Scientist: The surface this antibody Fv covers on its target, a GrpB family protein from Pseudomonadota, takes in the N-terminus, several largely hydrophobic strands and a neighbouring helix.

The target sequence is: MGKHLVAIHHIGSTAVPGLAAKPIIDILLEVITHDSSDITSALCASGYQARGENGMSGRRYYTKGLQGRRTHHVHAFIQGSPDIIRHLAFRDYLRKYPDIRDSYAAVKYAAQRDCRGESNVYCELKNAFVQTHQQRALALYPF

The starting Fv, numbered sequentially along each chain, is: VH: QVQLVQSGAEVKKPGASVKVSCKASGYDISLYAMHWVRQAPGQGLEWMGYILAILDYMKYNEKFKGKATMTSDTSASTAYMELSSLRSDDTAVYYCARGESVGGSFAYWGQGTTVTVSS VL: DIVMTQSPSTLSASVGDRVTITCKASQSIGKELAWYQQKPGKAPKLLISDANKLQSGVPSRFSGSGSGTEFTLTISSLQPDDFATYFCQQIGPESYTFGQGTKLEIK

The predicted pose of the binder on its target:
């Protein structure tokens, strides 16, 4: 994968011990540039599908699955992107505070069920939860 | 501190296989490439390939495709390299190595594992 | 594949000498080159990354230079501890090819 890949981080719920999660591994790649085809070519040769930005400006998103089920999500950001710190800070915060981790698991579960119903109450609670704790996580993050 | 400790020396007969282990400490082995390097007696260094476990990604030097198989057990913090259908010219010291970062120059090396193949 | 060619294959020198080892890549590799030192029975030790970046703990008498296809390792004043074999290496992205090595011997 070569010289443009600076760092790899395990992120998302599977990166937090004791956090209930789908068995999908979320991976953050720090890259020098999105213009290199080296990373995309290597990932695609290994069974990943490139998804472009997929709703987040400045991201390159890749997915891999087996038998119709997702197994890996890859999020690539250029070095210095605030999205890198945001993801790492939130992960580290949930690792450090088990009560908040468990609350997050409950809100995620409720929101997932809510998306199949008429109510947006739990989706709104999840968004507020994430927004509040992400800001606190950033304030506590050692740069 | 990063440390790589390899399994002990092996003596094998032609046609057998061998699996060399490399136990890593001081970091998460799934987040860094683990390289394997061969050095035959009195010879130079040959890069064999690497595994990047979290991505389920392996890159082999074409010379070693079908001969070497690299795997990783993240929960045991251990990488493996297996050689199949051993021949006498597979006799060498085999090293695991890790880069300074995810990639890059090989800053960390195992102590080496001597594999001897003799009839 | 890129071929990495070192010269000379063997170099005899005395303590205090200035020595230079050359590494040539068959294609341009920018500054993606490392230098290693290896003593008998030991794993290689990284000396220089990115053609000219000295590793922590490596004596300042070691230096690297070059870019593109030609690179040099220089030891400004040879010490007894420096008699070893030296390897250059291309650092990705597709392969990590070593040069054949240069054995630095006491004269």
């Amino acid at each position: 994968m070569g010289k443009h890949l600076v760092a790899i981080h395990h992120i998302g719920s599977t990166a937090v011990p004791g956090l209930a999660a789908k068995p999908i591994i979320d991976i953050l790649l720090e890259v020098i540039t999105h213009d290199s085809s080296d990373i995309t070519s290597a990932l695609c040769a290994s069974g990943y599908q490139a998804r472009g930005e997929n709703g987040m400006s400045g991201r390159r998103y890749y997915t891999k699955g087996l038998q119709g089920r997702r197994t890996h999500h890859v999020h690539a950001f250029i070095q210095g992107s605030p999205d890198i710190i945001r993801h790492l800070a939130f992960r580290d915060y949930l690792r450090k505070y088990p009560d908040i981790r468990d609350s997050y698991a409950a809100v995620k579960y409720a929101a997932q069920r809510d998306c199949r119903g008429e109510s947006n109450v739990y989706c709104e609670l999840k968004n507020a939860f994430v927004q509040t704790h992400q800001q606190r996580a950033l304030a506590l993050y050692p740069f | 501190q990063v440390q790589l400790v390899q399994s002990g020396a092996e003596v094998k007969k032609p046609g057998a296989s061998v699996k060399v282990s490399c136990k890593a400490s001081g970091y998460d082995i799934s987040l860094y490439a683990m390289h394997w390097v061969r050095q035959a007696p009195g010879q130079g260094l040959e890069w064999m390939g690497y595994i990047l476990a979290i991505l389920d990604y392996m890159k082999y030097n074409e010379k070693f495709k079908g001969k070497a198989t690299m795997t990783s057990d993240t929960s045991a913090s251990t990488a493996y390299m297996e050689l199949s259908s051993l021949r006498s010219d597979d006799t060498a010291v085999y090293y695991c190595a890790r880069g300074e970062s995810v990639g890059g120059s090989f800053a960390y090396w195992g102590q080496g594992t001597t594999v001897t193949v003799s009839s | 594949d890129i071929v990495m060619t070192q010269s000379p294959s063997t170099l005899s020198a005395s303590v205090g000498d200035r020595v230079t080892i050359t590494c040539k890549a068959s294609q341009s590799i920018g500054k993606e080159l490392a230098w290693y030192q290896q003593k008998p029975g030991k794993a290689p030790k990284l000396l220089i990354s990115d053609a000219n970046k000295l590793q922590s703990g490596v004596p300042s008498r070691f230096s690297g230079s070059g870019s593109g296809t030609e690179f040099t390792l220089t030891i400004s004043s040879l010490q007894p501890d420096d008699f070893a074999t030296y390897f250059c290496q291309q650092i990705g992205p597709e392969s990590y090819t070593f040069g054949q090595g240069t054995k630095l011997e006491i004269k």

How do they meet?

Colleague: Heavy-chain Leu31, Leu52 and Val102 gather around target Ile8. In CDR-H2, Ile54 and Leu55 lie against target Ile27, and Asp56 pairs with target Lys64. All structures and binding changes here are computed predictions, not measurements.

Scientist: Does phenylalanine in place of heavy-chain Leu55 reduce affinity for the target?

Colleague: Yes, predicted affinity falls sharply. The leucine nestles against target Met1, Ile27 and Leu43, with a backbone hydrogen bond to Tyr48. With phenylalanine, no reliable binding arrangement emerges, perhaps because the ring fits poorly there. The starting design remains the incumbent.

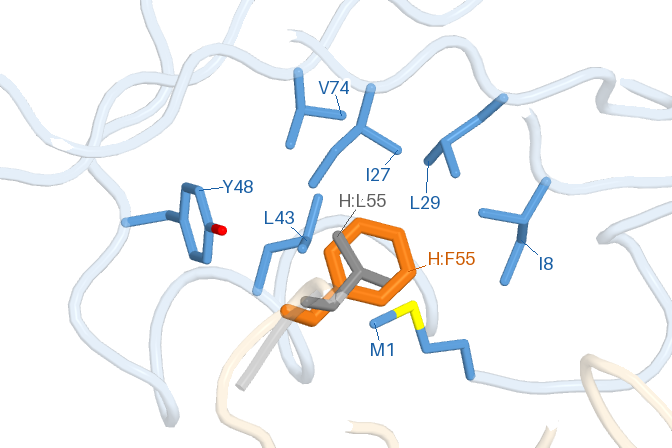
Phenylalanine (orange) in place of heavy-chain Leu55 (gray), with target residues in blue, including Ile27, Leu43 and Tyr48. Throughout, dashed lines are the polar contacts of just the one model drawn; a bond that most other predictions lack is treated as absent in the text.

Scientist: Does valine in place of heavy-chain Tyr57, with aspartate in place of light-chain Glu32, weaken binding?

Colleague: No, it is predicted to strengthen it. Valine keeps contact with target Met1 and trades Ala42 for Ser46. The aspartate forms a salt bridge with target Lys3, which glutamate only rested against. Heavy-chain Leu55 also exchanges target Met1 for Leu29, and light-chain Pro93 gains a backbone hydrogen bond with target Met1. Either mutation could be responsible, and both carry forward.

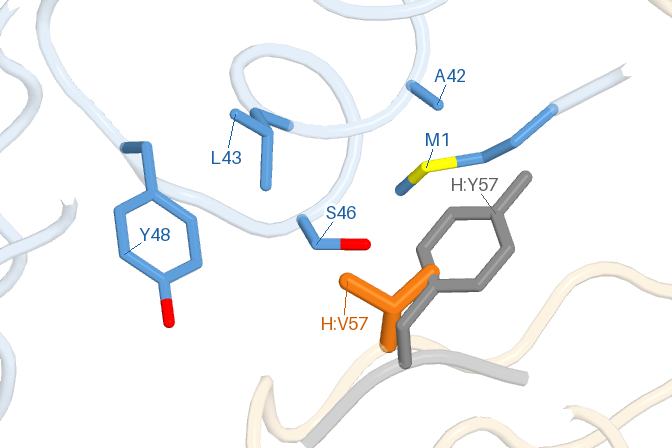
Valine in place of heavy-chain Tyr57, near target Met1, Ala42 and Ser46.

Scientist: What happens with phenylalanines in place of heavy-chain Tyr50 and Gly103, and valine in place of light-chain Pro93?

Colleague: Modelled binding improves. Gly103 only grazes the target, whereas Phe103 lies against target Met1 and Gly2. Phe50 and Val93 make no lasting contact, so the proline's hydrogen bond and its contact with target Asp38 go, as does light-chain Asp32's packing against target Lys3. Covering the N-terminus with a ring may outweigh those losses, though no mutation is isolated. This design becomes the incumbent.

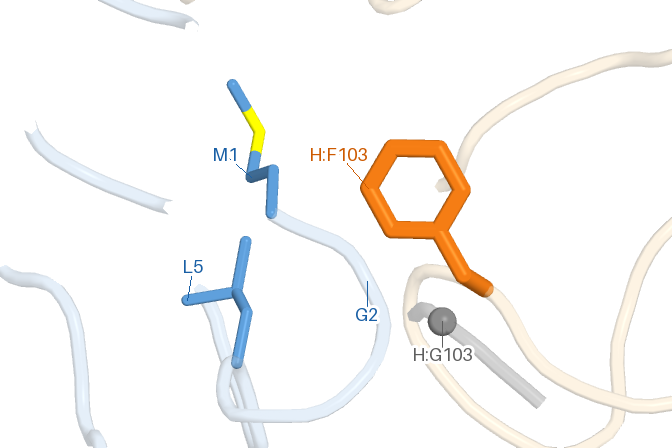
Phenylalanine in place of heavy-chain Gly103, near target Met1, Gly2 and Leu5.

Scientist: Tell me what tyrosine in place of light-chain Gly92 does to affinity.

Colleague: It leaves predicted affinity about unchanged. Neither residue steadily engages the target from this CDR-L3 position, and the incumbent keeps its glycine.

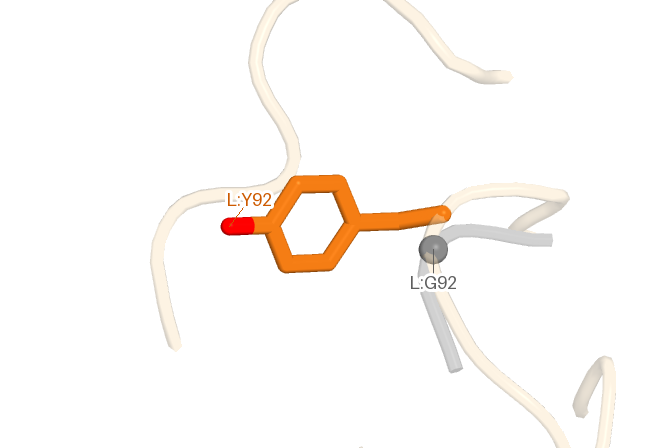
Tyrosine in place of light-chain Gly92, with no target residue close enough to draw.

Scientist: A basic question, but what does glutamine in place of that same Gly92 do?

Colleague: It leaves computed affinity much as it is. Glutamine just brushes target Lys3, apparently too lightly to matter, so glycine stays.

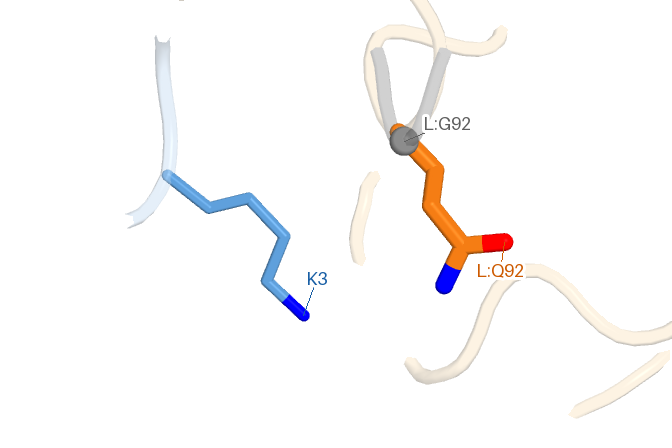
Glutamine in place of light-chain Gly92, near target Lys3.

Scientist: Would a design with methionine in place of heavy-chain Val102 and phenylalanine in place of light-chain Gly92 bind less well than the incumbent?

Colleague: Yes, far less well in the prediction. Valine sits against target Leu5, Ala7 and Ile8. Methionine swaps Leu5 for Val6, and heavy-chain Leu31 loses target Ile8. New contacts, including Phe92 against target Lys3, don't compensate. Since other mutations at light-chain 92 are tolerated, I suspect the long methionine disturbs a snug fit. Neither is kept.

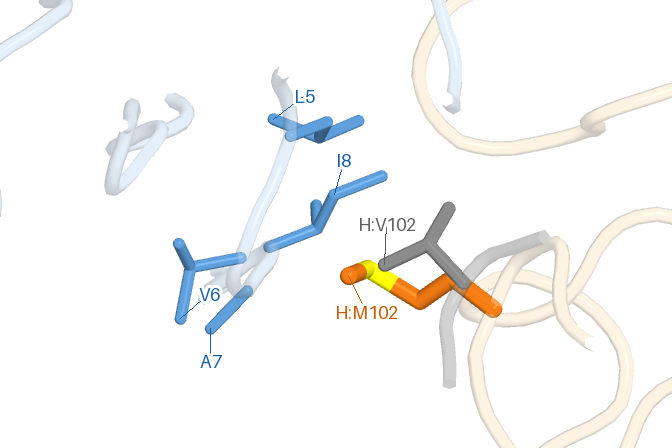
Methionine in place of heavy-chain Val102, beside target Leu5, Val6, Ala7 and Ile8.

Scientist: In the heavy chain, do valine in place of Leu55, asparagine in place of Val102 and leucine in place of Phe103 reduce affinity?

Colleague: Yes, expected affinity drops greatly. Val55 keeps target Ile27 and the bond to Tyr48 but misses Leu29 and Leu43. Polar Asn102 retains only target Ile8, which heavy-chain Leu31 again loses, and Leu103 trades target Met1 for Leu5. Thinner hydrophobic packing is a plausible cause, but I can't apportion it. The incumbent stands.

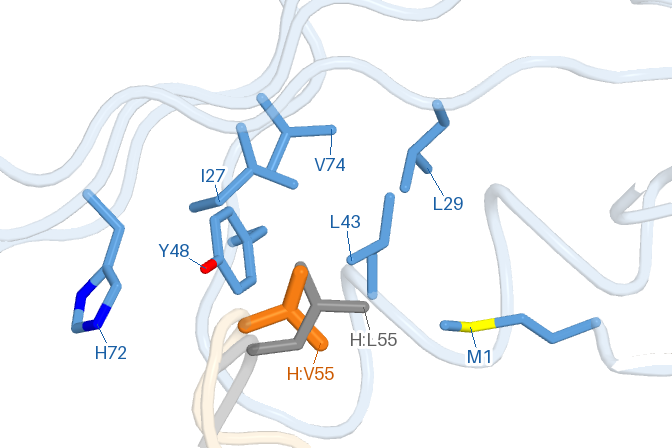
Valine in place of heavy-chain Leu55, near target Ile27, Leu29, Leu43 and Tyr48.

Scientist: Does binding weaken with valine in place of Leu31, phenylalanine in place of Leu52 and isoleucine in place of Leu55, all heavy-chain mutations?

Colleague: Yes, predicted binding is far weaker. In the incumbent, the first two leucines meet target Ile8, and the third meets target Ile27, Leu29 and Leu43. The new design can't be placed with confidence, so its contacts offer no explanation. All the replacements are hydrophobic, which suggests that shape matters too. None carries forward.

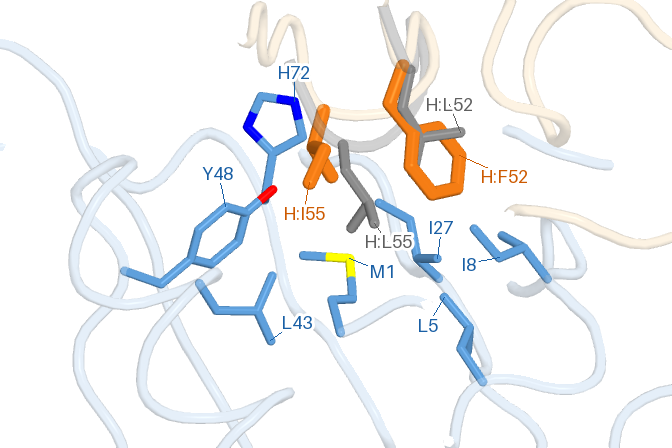
Isoleucine in place of heavy-chain Leu55 and phenylalanine in place of heavy-chain Leu52, laid onto the incumbent's pose near target Ile8, Ile27 and Leu43.

Scientist: What happens if we go with tyrosine in place of heavy-chain Ile54 and methionine in place of light-chain Glu94?

Colleague: Modelled binding gets much weaker. Ile54 rests on target His10 and Ile27, while Glu94 only skims target Met1 and Gly2. The new design has no dependable bound structure. Tyrosine may crowd the strands, though the methionine could contribute. We keep the incumbent.

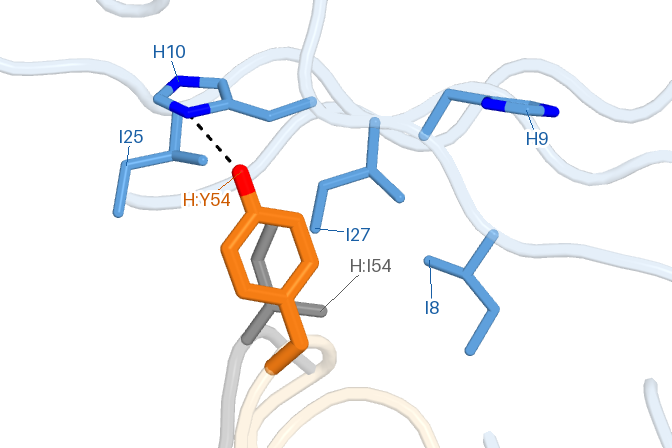
Tyrosine in place of heavy-chain Ile54, near target His10, Ile25 and Ile27.

Scientist: Tell me what isoleucine in place of heavy-chain Leu52 does to affinity.

Colleague: It raises predicted affinity. Both residues contact target Ile8, but heavy-chain Ile54 now also reaches target Ile25. Isoleucine is the same size as leucine and branches nearer the backbone, which may settle the loop more closely on the strands. This is the new incumbent.

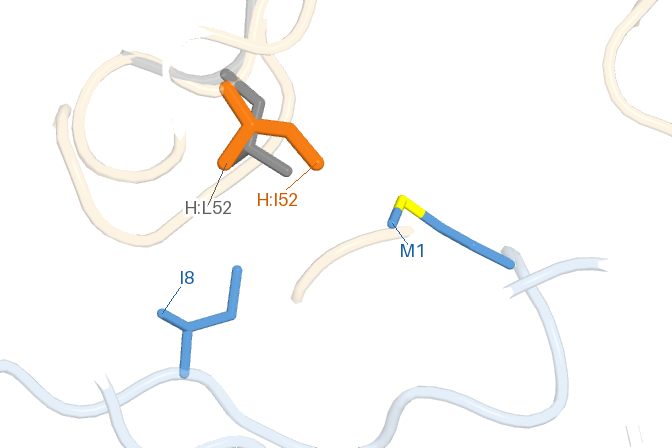
Isoleucine in place of heavy-chain Leu52, near target Met1 and Ile8.

Scientist: What do phenylalanine in place of heavy-chain Ile54 and isoleucines in place of heavy-chain Leu55 and light-chain Glu94 do to affinity?

Colleague: They reduce computed affinity severely. In the incumbent, Ile54 and Leu55 together cover target His10, Ile25, Ile27 and Leu29, and Glu94 hydrogen-bonds to the backbone of target Met1. An isoleucine side chain can't make that bond, and the reshaped CDR-H2 may fit badly, but the new contacts are too uncertain to read. The mutations are dropped.

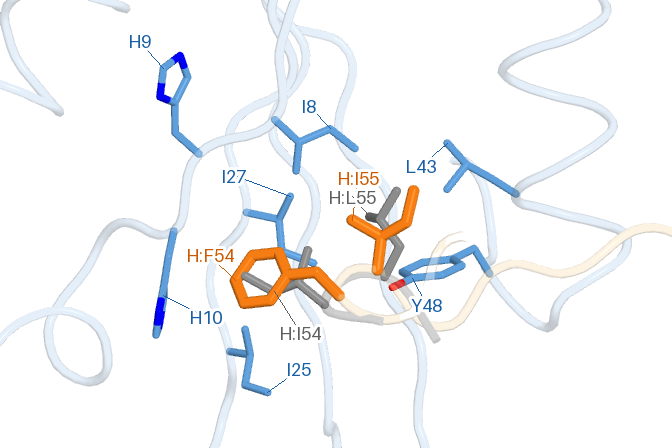
Phenylalanine in place of heavy-chain Ile54 and isoleucine in place of heavy-chain Leu55, near target His10, Ile25, Ile27 and Tyr48.

Scientist: Would tyrosine in place of heavy-chain Leu55 make the design bind less well than the incumbent?

Colleague: Yes, it is expected to bind far less well. Leucine's fit against target Ile27 and Leu29 gives way to no convincing arrangement. As with phenylalanine, a rigid ring seems unsuited to this spot, so leucine stays.

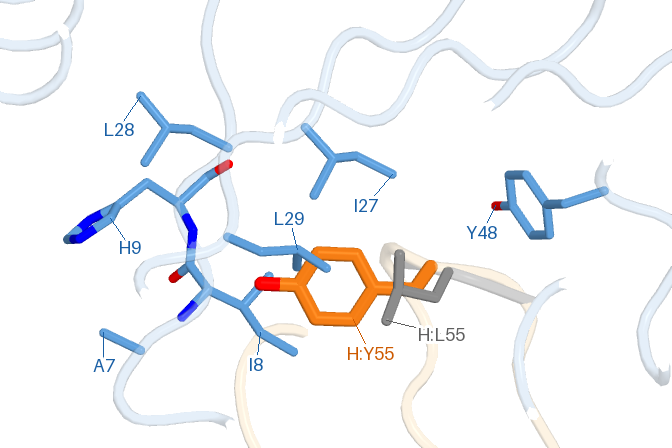
Tyrosine in place of heavy-chain Leu55, laid onto the incumbent's pose near target Ile27, Leu29 and Tyr48.

Scientist: Does affinity fall with alanine in place of heavy-chain Ser30 and lysines in place of heavy-chain Ser101 and light-chain Val93?

Colleague: No, predicted affinity seems steady. Lys101 grazes target Val6 just as serine does, and the other positions make no lasting contact before or after. The added charges probably stay in solvent. The incumbent is unchanged.

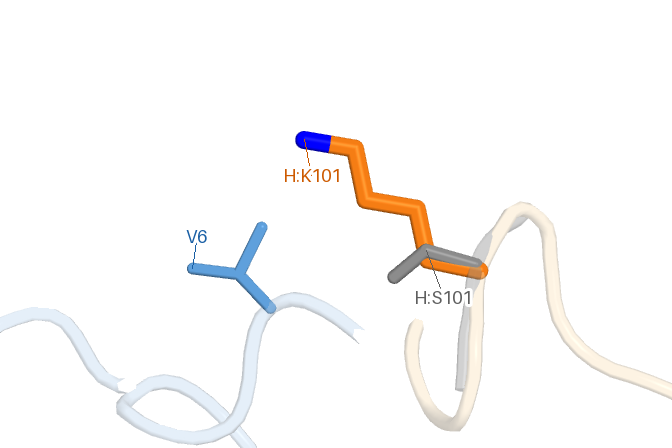
Lysine in place of heavy-chain Ser101, near target Val6.

Scientist: Do the heavy-chain mutations glutamate in place of Asp56, glycine in place of Ser101 and tyrosine in place of Phe106 weaken binding?

Colleague: No, modelled binding looks about the same. Glutamate preserves the salt bridge with target Lys64 and adds contact with His72, suggesting either acid can serve. Glycine gives up only a faint touch on target Val6, and position 106 has no steady contact either way. None is adopted.

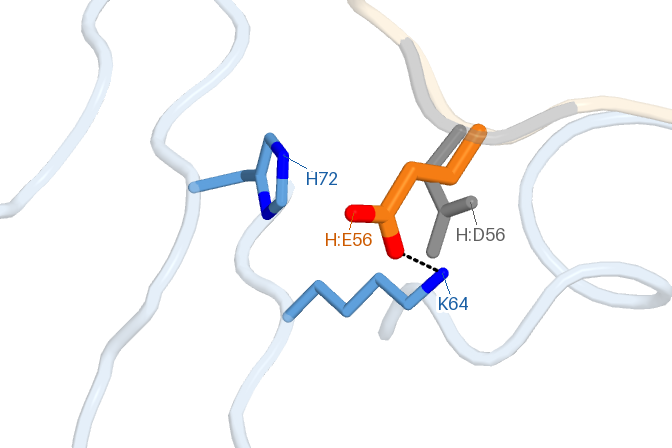
Glutamate in place of heavy-chain Asp56, near target Lys64 and His72.

Scientist: What happens with tryptophans in place of heavy-chain Ile54 and light-chain Asp32, and methionine in place of heavy-chain Leu55?

Colleague: Predicted binding gets far weaker. Tryptophan can't reproduce Asp32's salt bridge with target Lys3, and may be too bulky where Ile54 meets target His10, Ile25 and Ile27. Methionine also alters the shape offered to target Leu29. Without a trustworthy bound structure, these remain inferences. The incumbent holds.

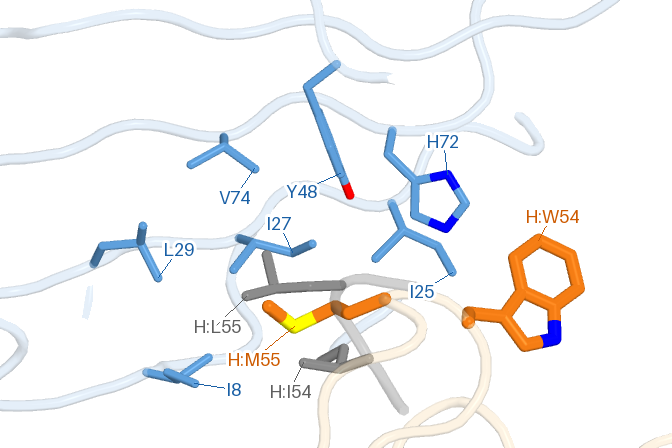
Methionine in place of heavy-chain Leu55 and tryptophan in place of heavy-chain Ile54, near target Ile25, Ile27, Leu29 and Tyr48.

Scientist: Which design is best overall?

Colleague: The one carrying heavy-chain Phe50, Ile52, Val57 and Phe103 with light-chain Asp32 and Val93. It is predicted to bind far better than the start, with a confidently modelled interface.

Its sequence is: VH: QVQLVQSGAEVKKPGASVKVSCKASGYDISLYAMHWVRQAPGQGLEWMGFIIAILDVMKYNEKFKGKATMTSDTSASTAYMELSSLRSDDTAVYYCARGESVFGSFAYWGQGTTVTVSS VL: DIVMTQSPSTLSASVGDRVTITCKASQSIGKDLAWYQQKPGKAPKLLISDANKLQSGVPSRFSGSGSGTEFTLTISSLQPDDFATYFCQQIGVESYTFGQGTKLEIK

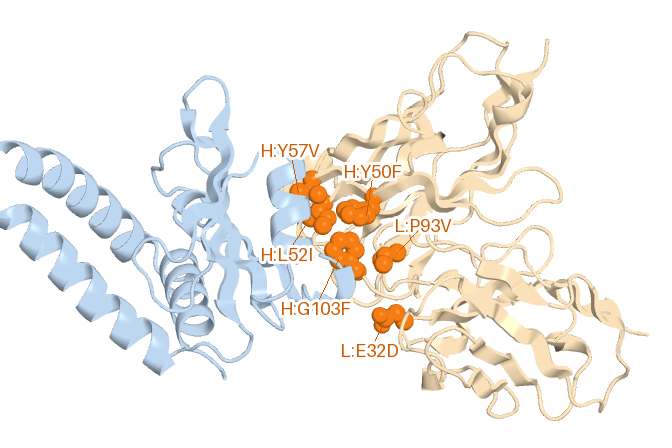
The final complex, with the target pale blue, the binder pale orange and side chains that differ from the start as orange spheres.

Scientist: So what does this target want from a binder?

Colleague: The predictions favor branched aliphatic side chains on its strands. Heavy-chain Leu31, Ile52 and Val102 surround target Ile8, with isoleucine preferred to leucine at 52. Heavy-chain Ile54 covers target His10, Ile25 and Ile27, while heavy-chain Leu55 covers target Ile27 and Leu29 and bonds through its backbone to Tyr48.

Around that core, the favored design sets heavy-chain Phe103 against target Met1 and Gly2. Acids at heavy-chain 56 and light-chain 32 pair with target Lys64 and Lys3 respectively, and light-chain Glu94 bonds to the backbone of target Met1.

The clearest thing to avoid is an aromatic ring at heavy-chain 55. Other replacements there, rings at heavy-chain 52 or 54, and methionine or asparagine at heavy-chain 102 also look risky, though they appear only alongside other mutations. Light-chain 92 and heavy-chain 30, 101 and 106 seem more permissive, but show no predicted gain.